Engineer: A valine in a loop of the target, the putative HNH nuclease YajD from Alphaproteobacteria, sits between two helices of a 70-residue minibinder.

Target: MRKLCAAPGCEDVAAPGKARCPDHQDDQDRRRAARKAAAQATPHAAAARALYADPRWTAAARRFLERHPLCVDCGELGVVEPATDVDHVVPHKGDRQLFWDRSNWQPLCHRCHSRKTAREVWHAHRG

Starting binder: MTPKEEFEKALEEIRRIQKEVPDVDERIKRAADPIRRFEENVGDPDNEEYKDQLKYLREAIRFLEREKKQ

This is the structural model for those sequences.
């Protein structure tokens, strides 16, 4: 199936299975990588990486999910979905007290967690 | 099978019922089977992990019931 590149003003054919021609797809990929790298370089992101690097985190998160095995967001919609991620209800932003506060943890499936994380990154860039 | 594996099997059966059975009342009725089998295979009323697992299988039923209110 052939379609034109989605970039404004471009008349080239989109790469197979992509929205853009190879040149503009490469540009989009570079822009995505740059945004990710910039987000990862913030002071909050560095502090957060240090907290997640703590070997106690993996063990504590696993124990939490064993005791809280259902995605709470899916459950609000009446859907039975296993939780795979521990989410911080209030974003910890590298704050150790919020990170380890068990009352600030909730069980989410990966899809719901990714969606919530994406909203939090968007809001952080606004402020 | 370990108790954790039995729990995961029961939960997956409930998820399959939710996907395959269009009628909400029939889903709830059928979901009793995997819970009963879990109780038969694992049941240990003095074990905290078992009690939590059973609680969450019953929570799954409450999720299915939530659909009836819509």
């Amino acid at each position: 199936m052939r379609k034109l590149c989605a970039a404004p003003g471009c008349e080239d054919v989109a790469a197979p299975g992509k929205a853009r021609c190879p040149d503009h797809q490469d540009d989009q990929d570079r822009r995505r990588a740059a945004r990710k790298a910039a987000a990862q370089a913030t002071p909050h992101a560095a502090a957060a990486r240090a907290l997640y690097a703590d070997p106690r985190w993996t063990a504590a998160a696993r124990r939490f999910l064993e005791r809280h095995p259902l995605c709470v967001d899916c459950g609000e919609l009446g859907v039975v979905e296993p939780a795979t991620d521990v989410d911080h209800v209030v974003p910890h932003k590298g704050d150790r007290q919020l990170f380890w506060d068990r009352s600030n943890w909730q069980p989410l499936c990966h899809r719901c967690h990714s969606r919530k994380t994406a909203r939090e990154v968007w809001h952080a860039h606004r402020g | 099978m370990t108790p954790k594996e039995e729990f995961e099997k029961a939960l997956e059966e409930i998820r399959r019922i939710q996907k395959e059975v269009p009628d909400v009342d029939e889903r709830i009725k059928r979901a009793a089977d995997p819970i009963r089998r879990f109780e038969e295979n694992v049941g240990d009323p003095d074990n905290e992990e078992y009690k939590d697992q059973l609680k969450y299988l019953r929570e799954a039923i409450r999720f299915l019931e939530r659909e009836k209110k819509q």

What surrounds that valine?

Analyst: Every structure and outcome here is a computational prediction, with no assay behind it. The target's Val80 meets binder residues Ile14, Arg15 and Gln18 on helix 1, and Ala60, Phe63 and Leu64 on helix 3. Nearby, the target offers nonpolar Pro69 and Leu70 and charged Arg67 and Glu81. Each trial modifies the parent sequence, meaning the best design so far.

Engineer: True or false: Q18V strengthens binding to the target.

Analyst: False; predicted binding gets far weaker, and no reliable complex emerges. The binder's Gln18 hydrogen-bonds to the backbone of target Gly78 and Val80. Valine is shorter and has no polar group, so it probably leaves that backbone without a partner.

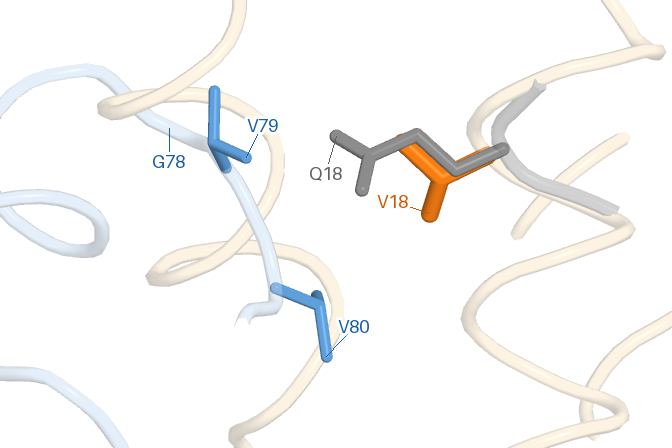
Q18V on the parent's pose near target Gly78, Val79 and Val80, with the old side chain gray, the new one orange and target residues blue. Dashes in these pictures mark polar contacts in a single prediction; a bond that most other predictions lack is treated as absent in the text.

Engineer: What happens to binding in the F7L/E59D/F63N variant?

Analyst: It likely drops sharply, leaving the binder's placement uncertain. In the parent, Phe7 rests on target Pro69, Glu59 on Leu70, and Phe63 across Leu70, Gly75, Gly78 and Val80. All three side chains shrink, which may strip away too much nonpolar contact.

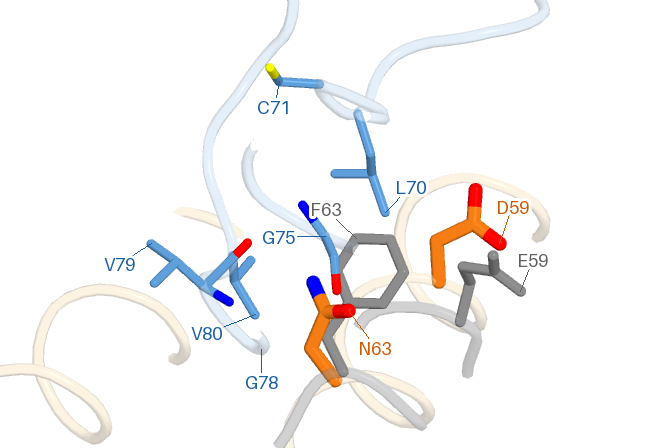
F63N and E59D on the parent's pose, near target Leu70, Gly75, Gly78 and Val80.

Engineer: Determine whether binding rises after R15N/D52E/L64R.

Analyst: No, it is predicted to fall steeply, with no dependable docking. Asparagine cannot reproduce Arg15's salt bridge to target Glu81, and replacing Leu64 puts a charge where the binder meets Val80. Either could hurt, as could lengthening Asp52, the partner of target Arg67.

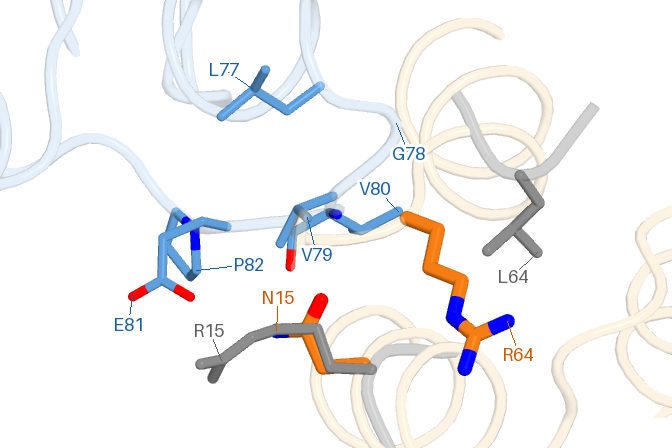
R15N and L64R on the parent's pose, near target Val80, Glu81 and Pro82.

Engineer: Does D52L strengthen the binding of the binder to the target?

Analyst: Yes, it strengthens predicted binding and enters the parent sequence. Asp52's salt bridge with target Arg67 gives way to leucine lying against the same residue. Arginine has a hydrocarbon stem, and covering it may be worth more than an ion pair competing with water.

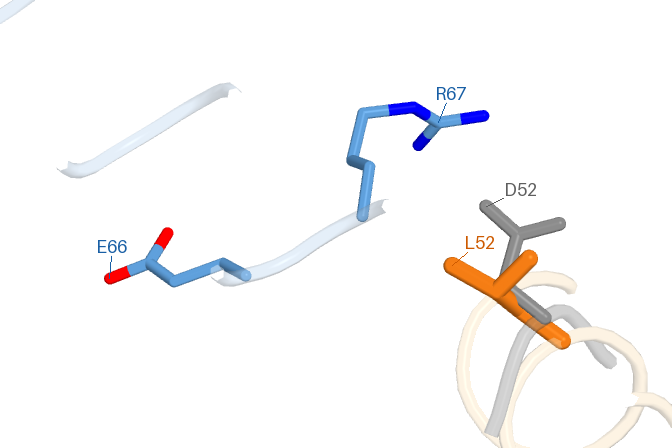
D52L beside target Glu66 and Arg67.

Engineer: What happens to binding if we go with R15K?

Analyst: Modelled binding gets much weaker, and the binder finds no convincing position. Arg15 pairs with target Glu81, touches Val80 and Pro82, and hydrogen-bonds to Val80's backbone. Lysine keeps the charge, so arginine's reach and flat, hydrogen-bonding tip seem to matter.

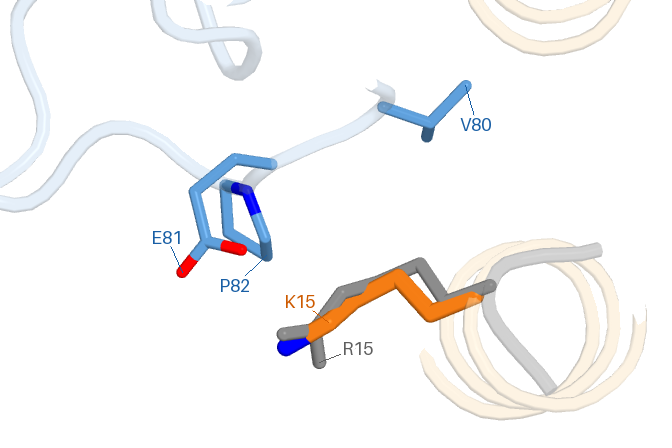
R15K beside target Val80, Glu81 and Pro82.

Engineer: True or false: I14V/Q18E/E59K strengthens binding.

Analyst: False; expected binding is far weaker and the complex unresolved. Ile14 only grazes target Val80, and Glu59 leans on Leu70. Glutamate at 18 cannot donate hydrogen bonds to the target's backbone as glutamine can, which makes it a suspect, though the replacements are not separated.

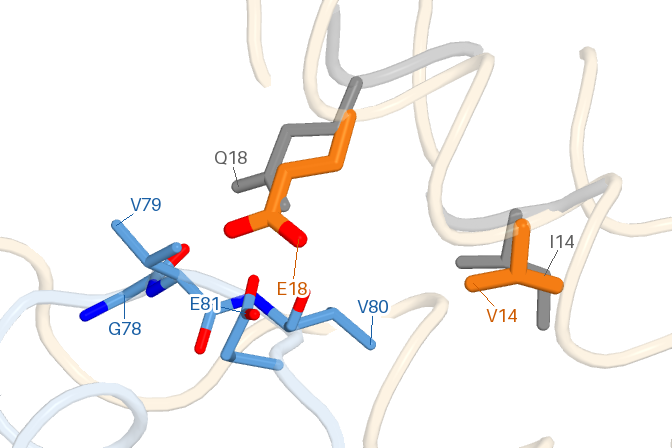
Q18E and I14V on the parent's pose, near target Gly78, Val80 and Glu81.

Engineer: What happens to binding in the P34V/Y56N/F63A variant?

Analyst: It likely goes up, and all three replacements carry forward. Asn56 keeps tyrosine's hydrogen bond to the backbone of target Arg67 and its contact with Pro69, but loses Leu70. Ala63 still meets Gly75 and Gly78 while releasing Leu70 and Val80. Position 34, on helix 2, has no lasting target contact either way. Smaller side chains might let helix 3 settle better, or removing proline might steady helix 2; the contacts alone do not explain the gain.

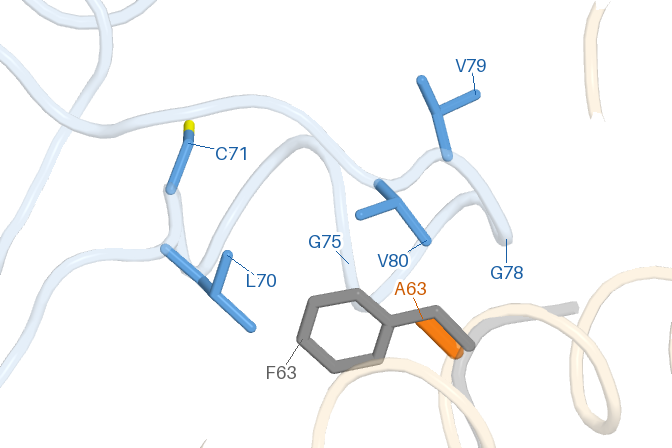
F63A near target Leu70, Gly75, Gly78 and Val80.

Engineer: Determine whether binding rises after R37E/E67L.

Analyst: Yes, it rises in the prediction, and both join the parent sequence. Glu67 only brushed target Gly78, whereas Leu67 sits against it, plausibly because glycine leaves a flat surface for a nonpolar group to cover. Position 37 stays off the interface but could contribute indirectly. Meanwhile, the binder's Arg15 loses its Val80 contacts, and Gln18 gives up its Gly78 hydrogen bond while nestling against Val80.

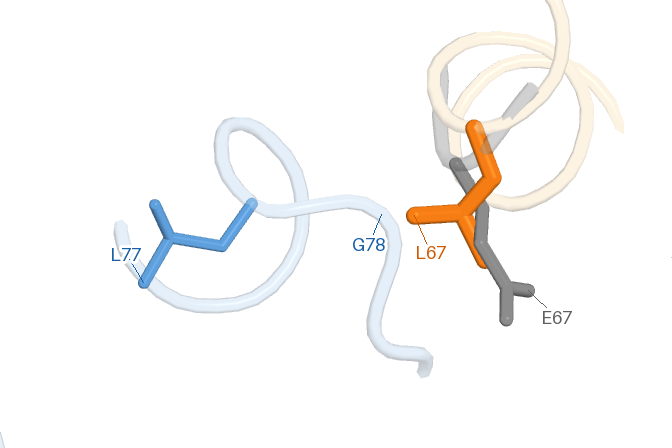
E67L beside target Leu77 and Gly78.

Engineer: Does K4R strengthen binding?

Analyst: No, predicted binding stays about the same, so the parent stands. The binder's Lys4 forms a salt bridge with target Glu66, which arginine merely skims. That ion pair seems to contribute little.

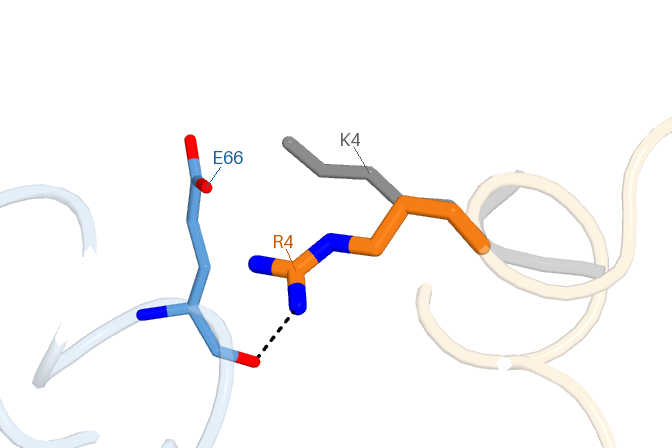
K4R beside target Glu66.

Engineer: What happens if we go with K4Y/L11V/L64I?

Analyst: Computed binding gets much weaker. Tyr4 loses the salt bridge to target Glu66, although the binder's Gln53 gains a hydrogen bond to that residue's backbone. Val11 keeps target Leu70 and adds Pro82, and Ile64 keeps Val80. These contacts hardly explain the drop, but valine and isoleucine branch close to the backbone and may suit these helices less well than leucine.

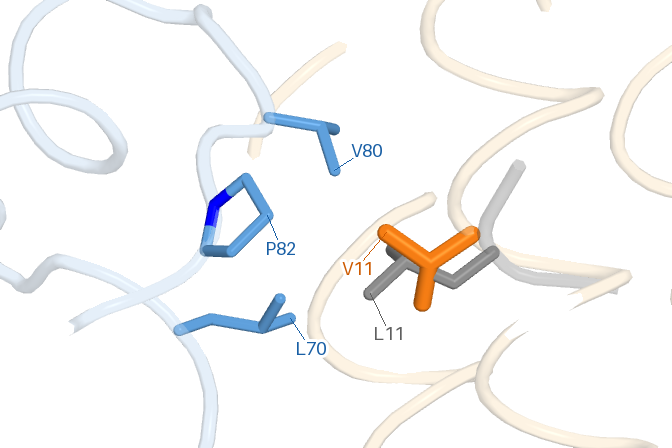
L11V near target Leu70, Val80 and Pro82.

Engineer: True or false: F7L/A63N/R66K strengthens binding.

Analyst: False; predicted binding gets weaker. Leu7 still meets target Pro69, Asn63 still meets Gly75, and the binder's Glu59 settles against Leu70. Lys66 retains the salt bridge to target Glu76 but loses arginine's hydrogen bond to Gly75's backbone. That loss is a plausible cause, though untested alone.

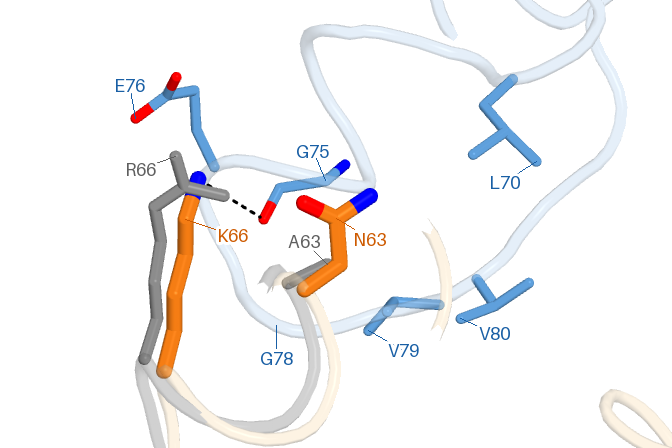
R66K and A63N near target Gly75, Glu76 and Gly78.

Engineer: What happens to binding in the Q53L variant?

Analyst: It likely stays put, and the parent is retained. Gln53 only brushes target Glu66 and Pro69, and leucine makes no lasting contact, so little seems to be at stake. The binder's Arg15 regains contact with Val80 without evident benefit.

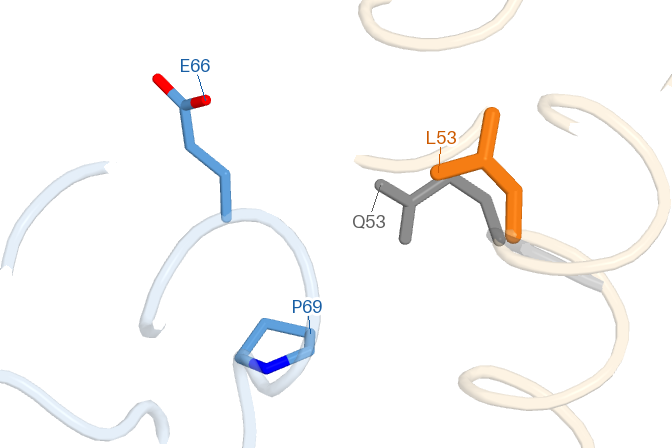
Q53L near target Glu66 and Pro69.

Engineer: Determine whether binding rises after R36E.

Analyst: No, the prediction stays flat, and Arg36 remains. Neither side chain at this helix 2 position engages the target, which probably explains why reversing the charge matters so little.

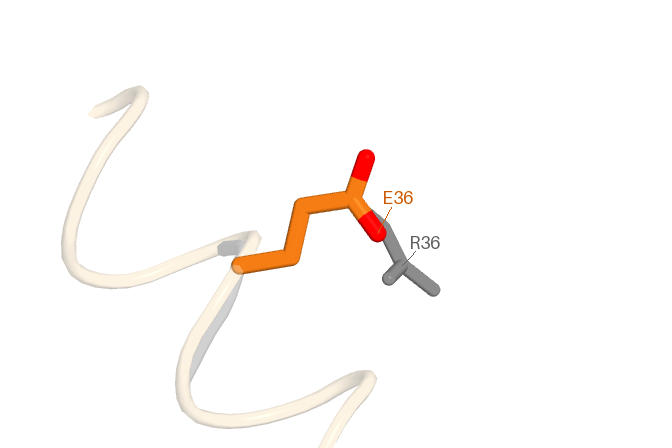
R36E, with no target residue close enough to draw.

Engineer: Does I14A/Q18E/Q70N strengthen binding?

Analyst: No, predicted binding gets far weaker, with no trustworthy arrangement of the chains. Alanine trims the Ile14 side chain that meets target Val80, and glutamate removes Gln18's ability to donate a hydrogen bond to that valine's backbone. The binder's terminal Gln70 has no regular target contact, so the other two are likelier causes.

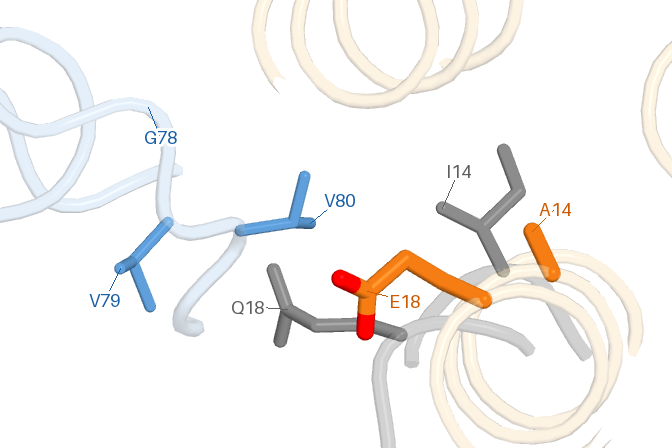
Q18E and I14A near target Gly78, Val79 and Val80.

Engineer: What happens if we go with L52P?

Analyst: Expected binding gets much weaker, and the docking becomes uncertain. Leu52 lies against target Arg67. Proline is shorter, lacks a backbone hydrogen and may distort helix 3, so being nonpolar appears insufficient here.

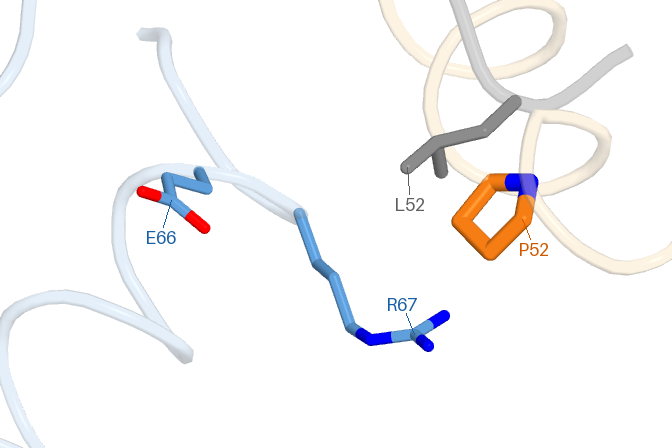
L52P beside target Glu66 and Arg67.

Engineer: True or false: I14Y/R15K strengthens binding.

Analyst: False; modelled binding drops sharply, without a credible complex. Tyrosine may crowd target Val80 where isoleucine fits. However, lysine also displaces the arginine that engages Glu81 and Pro82, a replacement already damaging alone, so tyrosine's share is unknown.

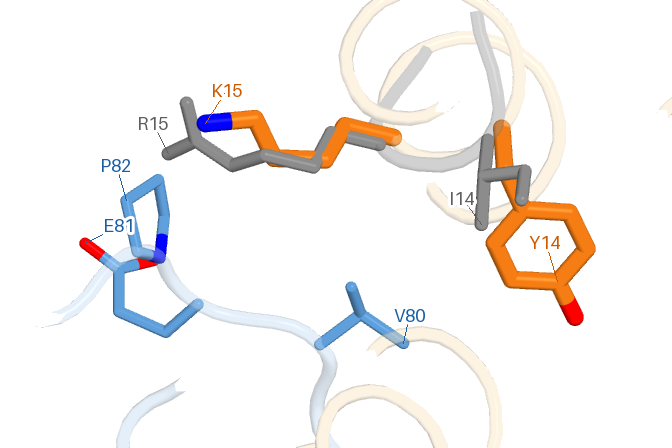
R15K and I14Y on the parent's pose, near target Val80, Glu81 and Pro82.

Engineer: What happens to binding in the I14T/L52M/E59K variant?

Analyst: It likely goes down a long way, although each position keeps its partner: Thr14 meets target Val80, Met52 meets Arg67, and Lys59 still grazes Leu70. The binder's Arg15 regains its Val80 contacts, and Ala63 shifts from Gly75 to Gly78. The contacts give no clear reason, though threonine's hydroxyl may suit Val80's nonpolar surroundings poorly.

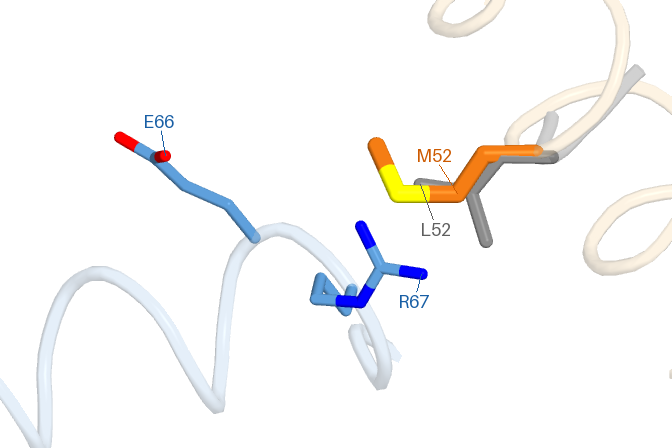
L52M beside target Glu66 and Arg67.

Engineer: Determine whether binding rises after E8L.

Analyst: No, computed binding holds level, and Glu8 stays. Although it sits on helix 1, position 8 has no persistent target contact with either side chain, so leucine presumably finds nothing to cover.

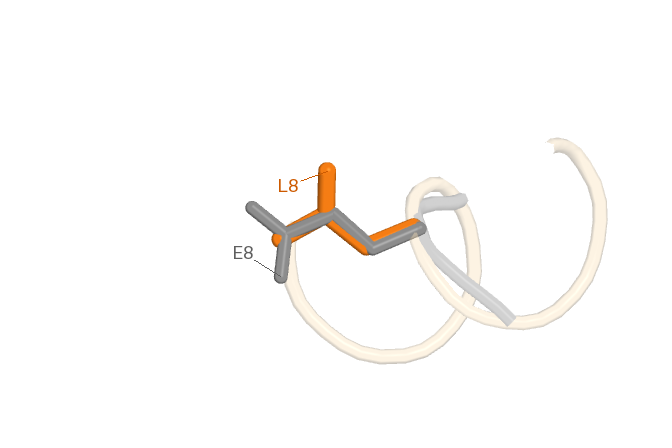
E8L, with no target residue within drawing range.

Engineer: Does R15E/Q18R/E59A strengthen binding?

Analyst: No, predicted binding is far weaker, with no well-defined placement. Glu15 would face target Glu81 with a like charge, and Arg18 may be too long for glutamine's place against Val79 and Val80. Alanine also shortens Glu59, which only skims Leu70. Their separate effects are unknown.

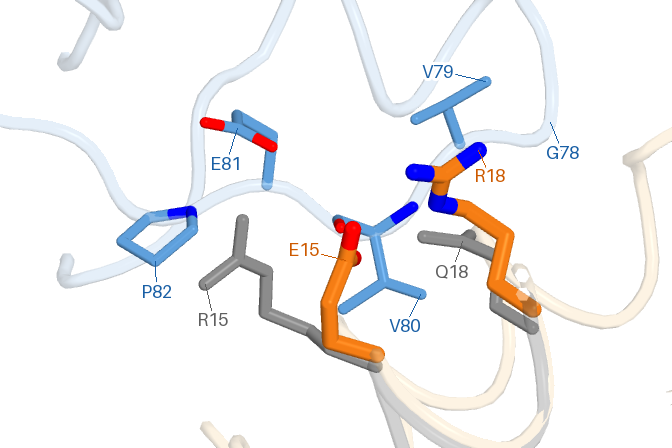
Q18R and R15E on the parent's pose, near target Val79, Val80 and Glu81.

Engineer: Which design is best overall?

Analyst: The one carrying P34V/R37E/D52L/Y56N/F63A/E67L. Its predicted binding is far better than the starting design's, and its interface is modelled with confidence.

Final binder: MTPKEEFEKALEEIRRIQKEVPDVDERIKRAADVIREFEENVGDPDNEEYKLQLKNLREAIRALERLKKQ

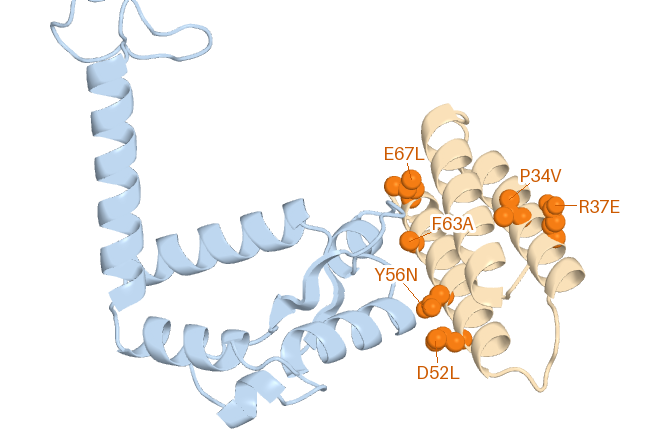
The final complex, with the target pale blue, the binder pale orange and side chains that differ from the start as orange spheres.

Engineer: What does this target want from a binder?

Analyst: The predictions favor a nonpolar cradle with well-placed hydrogen bonds. The binder's Ile14, Ala60 and Leu64 surround target Val80, while Phe7 and Leu11 cover Pro69 and Leu70. Glutamine is favored at 18, bonding to Val80's backbone, and arginine at 15, pairing with Glu81; both preferences have support from single replacements.

On helix 3, the predictions favor leucine over aspartate or proline at 52, against target Arg67. The best design also has Asn56 bonding to Arg67's backbone, small Ala63 against Gly75, Leu67 over Gly78, and Arg66 engaging Gly75 and Glu76, though those positions are only ever changed in groups.

Avoid lysine at 15, valine at 18 and proline at 52, and be wary of charge at 18 or changes to Ile14, which appear only in much weaker predicted binders. The single replacements tried at binder positions 4, 8, 36 and 53 make little predicted difference.